# Mutating a minibinder against the hemoglobin-like protein HbO

The target was HbO, a hemoglobin-like protein from bacteria. Its binding site combined several helices with the N-terminal segment and an internal loop. All structures and binding outcomes described here came from computation, not experiment.

Target sequence: MTQTPYDYIGEEKLHELVDVFYSHVSVHEELAPLFPADLSETARKQKQFLTQFLGGPMLYTEEHGHPMLRARHMPFVITPQQAENWLSCMKQAMDDVNLSGDIREYILERLTMTAHHMVNHP

Starting binder, 85 residues: GRKLAREFDKFIFKRQYEDFAKNGDDEDGFKEFIETMKKKGLDADKFEKLLKKKDEDSLKKAAALYMAYDYTYDLDELLELAEEL

Modelled complex:
Amino acid sequence: MTQTPYDYIGEEKLHELVDVFYSHVSVHEELAPLFPADLSETARKQKQFLTQFLGGPMLYTEEHGHPMLRARHMPFVITPQQAENWLSCMKQAMDDVNLSGDIREYILERLTMTAHHMVNHP
Amino acid sequence: GRKLAREFDKFIFKRQYEDFAKNGDDEDGFKEFIETMKKKGLDADKFEKLLKKKDEDSLKKAAALYMAYDYTYDLDELLELAEEL
Repeated sequence: MTQTPYDYIGEEKLHELVDVFYSHVSVHEELAPLFPADLSETARKQKQFLTQFLGGPMLYTEEHGHPMLRARHMPFVITPQQAENWLSCMKQAMDDVNLSGDIREYILERLTMTAHHMVNHP
Repeated sequence: GRKLAREFDKFIFKRQYEDFAKNGDDEDGFKEFIETMKKKGLDADKFEKLLKKKDEDSLKKAAALYMAYDYTYDLDELLELAEEL
């Protein structure tokens, strides 16, 4: 039986994780200014991206085209500290929704590598 | 563990390859990625040739290049997984 990380974690938990993640971003003094004041569309897009990123349906590409993570973040200054702040919010969200074990370790490792790939400023 | 992580990588790669096999002739969809590869000094010509050839092996290699660059996977590991599929 084929099982992606998306199949393992499930849609409900993934959506909860994203919603809780942005609750932390919204009050983070260094991250919040990088995002729109209303995070509803941001969270919707992130749910689509993470679904696809973890092997689920290609929801992001179907609506928005291929992610092009590096190219689409080039207009924004992204420092190593901002990548670490982003990951800190994600780790807290994982704690809040009781995401643990090997699946958490896998997702966090993948997101850590991707977040540091986005860094475009020393 | 490590074995579970490799199985996850394999199934994600399989999903991405299946998308390339279904939608790989969408040249406009990859135009921005190809331009980004050129700016980074990566072998964009190789990626384009693989997409245009469209056989199973070429599309697996194209998917591996895309995932290695955009999703930060290790290219050598993806190419090993492609041989298993």

On binder helix 1, F8 lay among target T4, P5, Y8, I103 and Y106, while binder I12 touched target P5, L54 and Y106. Helix 2 ran past target H66, M68 and R70. Helix 4 and the following loop reached target F53, P67 to L69, and the helix bearing R110 and H117. Each variant was made from the best design so far, called the parent.

## F8M/I12W/Y71V

The F8M/I12W/Y71V mutant looked like a large step backward in predicted binding. In the parent, F8 and I12 shared target P5 and Y106, and binder Y71 rested against target F53 and P67. The variant could not be placed reliably on HbO, so its contacts were unknown and no single mutation could be blamed.

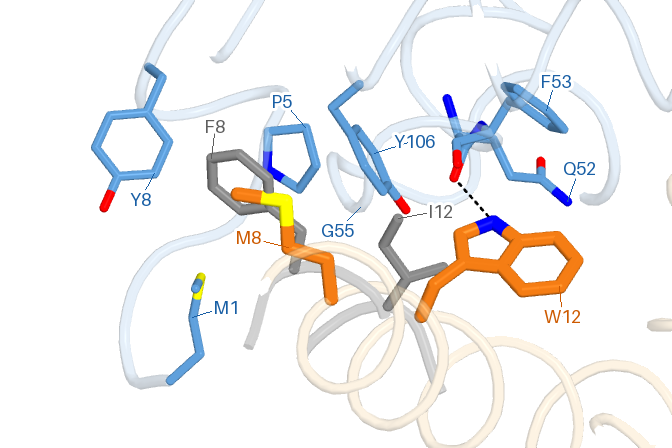
F8M and I12W near target P5, Y8 and Y106, with old side chains in gray, new ones in orange and target residues in blue. Throughout, dashed lines are the polar contacts of just the one model drawn; the discussion ignores those that don't recur across predictions.

## F8D

F8D greatly weakened predicted affinity for the target. It replaced a ring surrounded by target P5, Y8, I103 and Y106 with a short carboxylate, and no dependable bound structure emerged. This largely nonpolar patch probably could not repay the cost of stripping water from a charge.

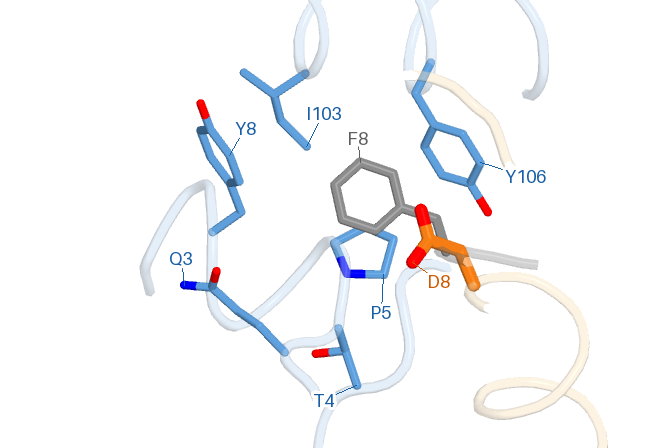
F8D among target T4, P5, Y8, I103 and Y106.

## D19E/Y66F/T72G

For D19E/Y66F/T72G, the computed verdict was an impaired binder. Binder D19 had touched target M58, binder Y66 had grazed the target's H66 loop, and binder T72 had met target M113 and H117. The variant's position on HbO was uncertain. Glycine may have cost packing and loosened the binder loop, but its effect was not isolated.

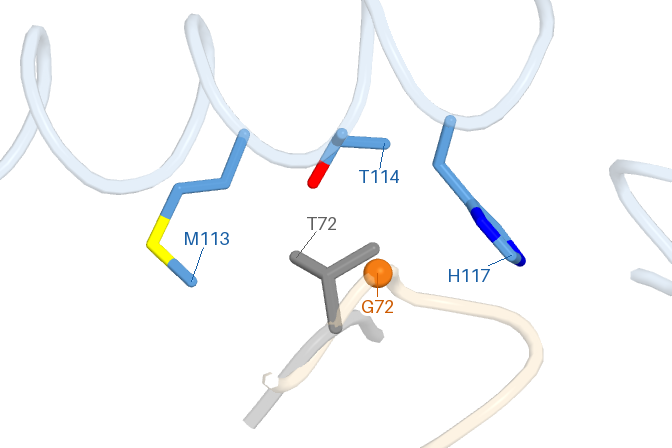
T72G beside target M113, T114 and H117.

## F33G/Y69R

The F33G/Y69R mutant appeared to be a setback in predicted binding. Binder F33 had leaned on target M68, and the backbone of binder Y69 had hydrogen-bonded to target H117. No trustworthy complex showed what replaced these contacts. Glycine removes the ring and tends to destabilize helices, although the arginine could also have been responsible.

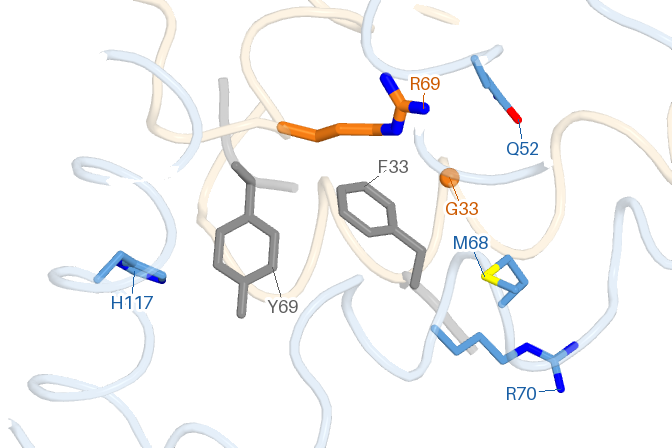
F33G and Y69R with target Q52, M68, R70 and H117.

## I12W/D19M

I12W/D19M sharply lowered modelled affinity. Binder I12 had fitted between target P5, L54 and Y106, and binder D19 had met target M58; the variant had no convincing binding mode. Both variants containing I12W fared very poorly, suggesting that tryptophan was too bulky here, though it was never tested alone.

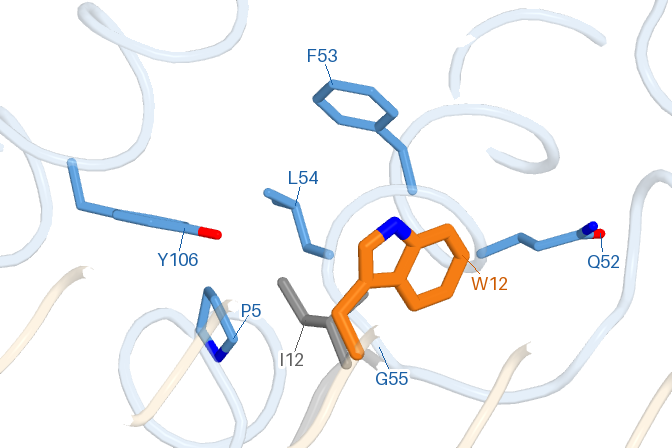
I12W near target P5, F53, L54 and Y106.

## K40Y

For K40Y, the prediction was an improved binder. The lysine on binder helix 2 had sat close to target R70, another positive charge. Tyrosine instead lay against target A71 and M74, so the gain plausibly came from exchanging repulsion for packing. Elsewhere, binder Y66 and Y71 gained hydrogen bonds to target H66 and Q52, respectively, and binder I12 reached target G55. This variant became the parent.

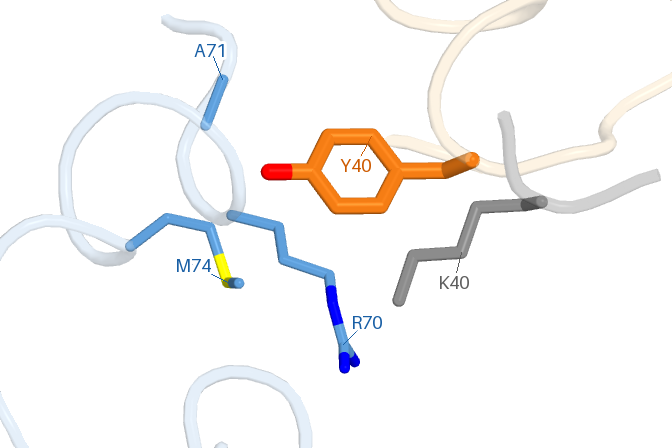
K40Y beside target R70, A71 and M74.

## A5F

The A5F mutant looked about level with the parent in predicted binding. Alanine had touched target Y106, whereas phenylalanine also reached target D102 and E105. Meanwhile, binder Y71 lost contact with target P67. The changes may have offset each other, or the added surface may have been worth little. The parent was retained.

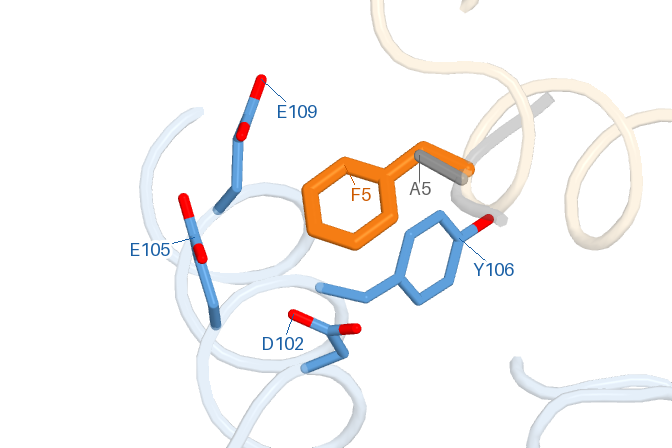
A5F with target D102, E105, Y106 and E109.

## F11I

F11I reduced predicted affinity for HbO. Phenylalanine had covered target T2, Q3 and T4, but isoleucine missed Q3. Binder I12 also lost target G55 and Y106, and binder D19 lost target M58. The shorter, branched side chain may have reseated helix 1, at a cost that new contacts from binder T36, D70 and T72 did not recover.

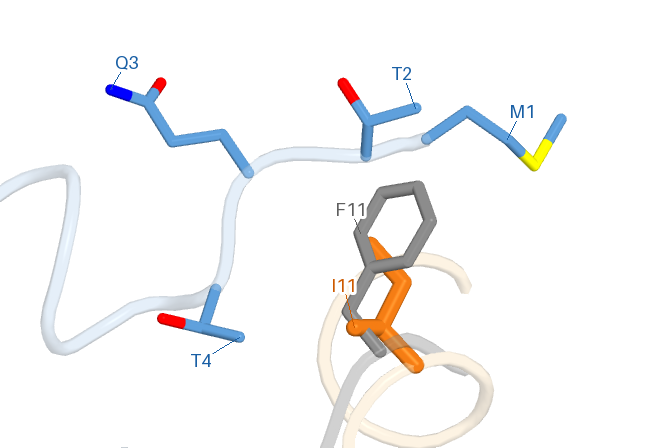
F11I against target M1, T2, Q3 and T4.

## A5F/F11E/D76E

The computed verdict on A5F/F11E/D76E was a better binder. Binder F5 again spanned target D102, E105 and Y106, and binder Y71 again lost target P67. Binder E11 kept the contacts with target T2, Q3 and T4, while E76, on binder helix 5, made no lasting contact, like the aspartate before it.

Because A5F alone had changed little, the gain probably required at least one of the glutamates. E11 may have suited the polar N-terminal segment, but the contacts did not settle the question. All three mutations were carried forward.

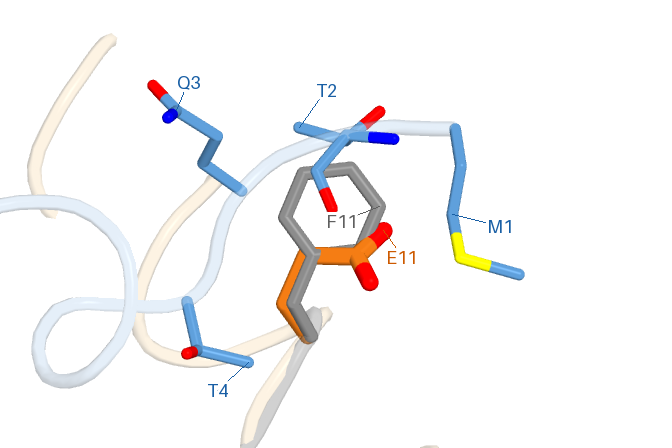
F11E beside target T2, Q3 and T4.

## F5S/F30Y

In the predictions, the F5S/F30Y mutant looked like a major step backward. Binder S5 kept target Y106 but lost D102 and E105, while binder Y30 met target H66 as phenylalanine had. Despite some new contacts, hydrogen bonds from binder D70, Y71 and Y73 to target L69, R110 and Y106, respectively, disappeared. Since a small alanine had served at position 5, this wider rearrangement may have mattered more than losing the ring.

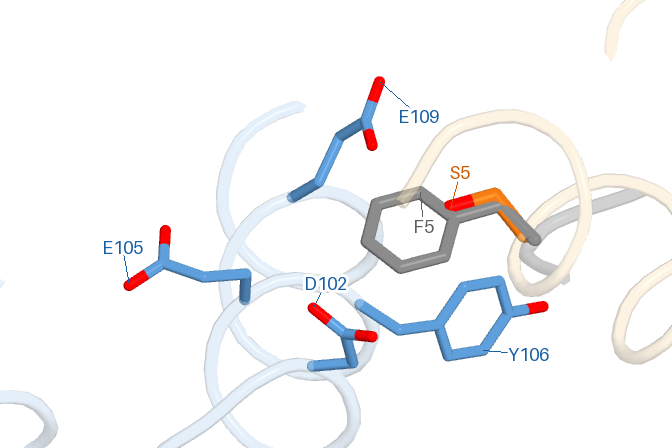
F5S near target D102, E105 and Y106.

## E11D

E11D weakened computed affinity. Aspartate preserved the charge and the contacts with target T2, Q3 and T4, and added a hydrogen bond to the backbone of target Q3. Binder F5 also reached target E109. These contacts did not explain the decline, a reminder that an extra hydrogen bond need not improve a design.

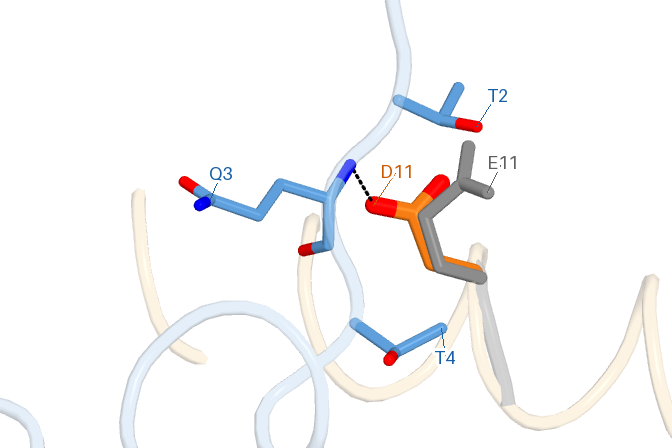
E11D alongside target T2, Q3 and T4.

## F8V

For F8V, the prediction was a severely impaired binder. Valine retained target P5 and Y106 but no longer reached T4, Y8 or I103. Nearby, binder F5 lost target D102 and binder E11 lost target Q3, while more distant contacts shifted. Together with F8D, this suggested that the position needed size as well as nonpolar character.

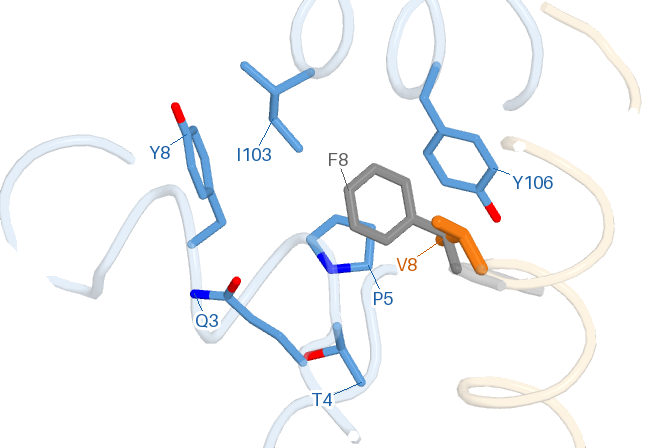
F8V among target T4, P5, Y8, I103 and Y106.

## E11K/R15M/Q16M

E11K/R15M/Q16M cut predicted affinity steeply. In the parent, R15 formed a salt bridge with target D7 and a hydrogen bond to the backbone of target G55; methionine merely touched G55. Binder K11 kept only target T4. Binder M16 settled against target M58, which glutamine had only brushed, but binder D19 lost that residue. Removing the arginine's polar bonds was a likely cost, though inseparable from the other mutations.

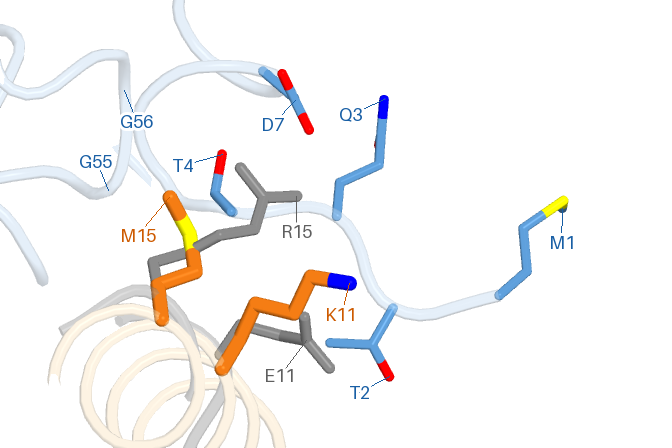
E11K and R15M with target T2, Q3, T4, D7 and G55.

## R2A/L4E

The R2A/L4E mutant appeared far poorer in modelled binding. Binder R2 had formed a salt bridge with target E109, and binder L4 had rested on target D102. Neither replacement held a steady contact. Both mutations made the binder more negative beside an acidic stretch of the target, which probably worked against association.

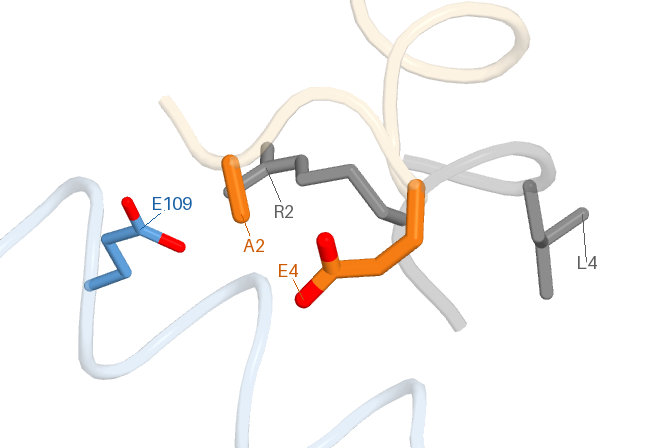
R2A and L4E with target E109, with the parent laid onto the variant's pose.

## D70E/T72V

For D70E/T72V, the computed verdict was a greatly improved binder. Binder E70 preserved aspartate's packing against target P67 and M68 and its hydrogen bonds to the backbone of target M68 and L69. Binder V72 kept its backbone hydrogen bond to target R110 and its contact with H117, but exchanged target T114 for M113. Binder T36 and Y71 gained target A71 and F49, respectively, while binder F33 left target M68.

Valine has a methyl group where threonine has a hydroxyl, which may have suited the methionine, and the longer glutamate may have reached the target backbone more easily. Neither was tested alone. The pair was carried forward.

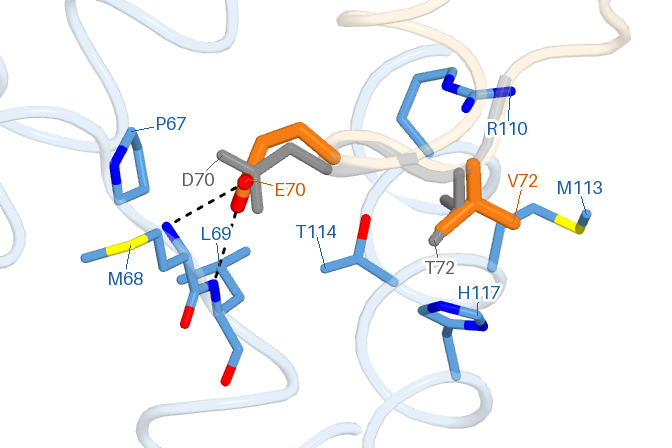
D70E and T72V with target P67, M68, L69, R110, M113 and H117.

## Y71R

Y71R lowered expected affinity for the target. Tyrosine had packed against target F49 and F53 and hydrogen-bonded to target Q52. Arginine stayed against F53, added a hydrogen bond to its backbone and kept its own backbone bond to target R110, but lost F49 and Q52. A flexible, charged side chain was probably a poorer match for this aromatic patch.

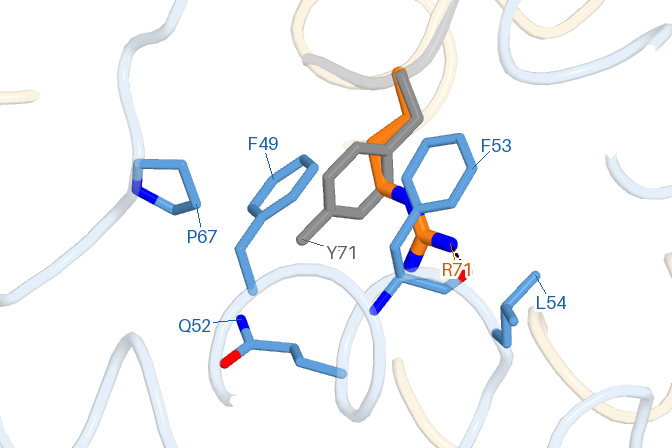
Y71R near target F49, Q52 and F53.

## The final design

The best design was the D70E/T72V variant, which differed from the start by A5F/F11E/K40Y/D70E/T72V/D76E. It was predicted to bind far better than the starting design, and its interface was modelled with confidence.

Final sequence: GRKLFREFDKEIFKRQYEDFAKNGDDEDGFKEFIETMKKYGLDADKFEKLLKKKDEDSLKKAAALYMAYEYVYDLEELLELAEEL

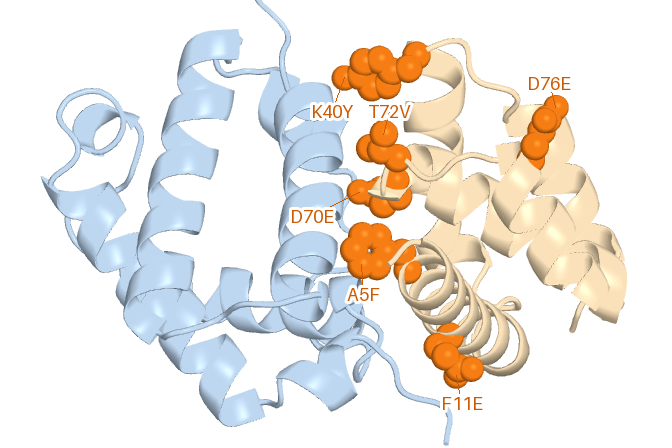
The final complex, with HbO in pale blue, the binder in pale orange and side chains that differ from the start as orange spheres.

## What HbO wants from a binder

On binder helix 1, the predictions favored phenylalanine at position 8, filling the patch around target P5, Y8, I103 and Y106, with isoleucine beside it at 12. Glutamate was the preferred residue at 11, while phenylalanine at 5 added contact without helping on its own. Combined mutations also supported keeping binder L4 and the arginines at 2 and 15, which paired with target E109 and D7.

Elsewhere, the predictions favored tyrosine at binder position 40, against target A71 and M74, and at 71, against target F49 and F53. Binder E70 and V72 were favored as a pair, offering a carboxylate to the target backbone and a compact nonpolar group to target M113.

Single mutations argued against aspartate or valine at binder position 8, isoleucine or aspartate at 11, and positive charge at 40 or 71. Less directly, the predictions discouraged tryptophan at 12, glycine at 33 or 72, and added negative charge facing target D102 and E109.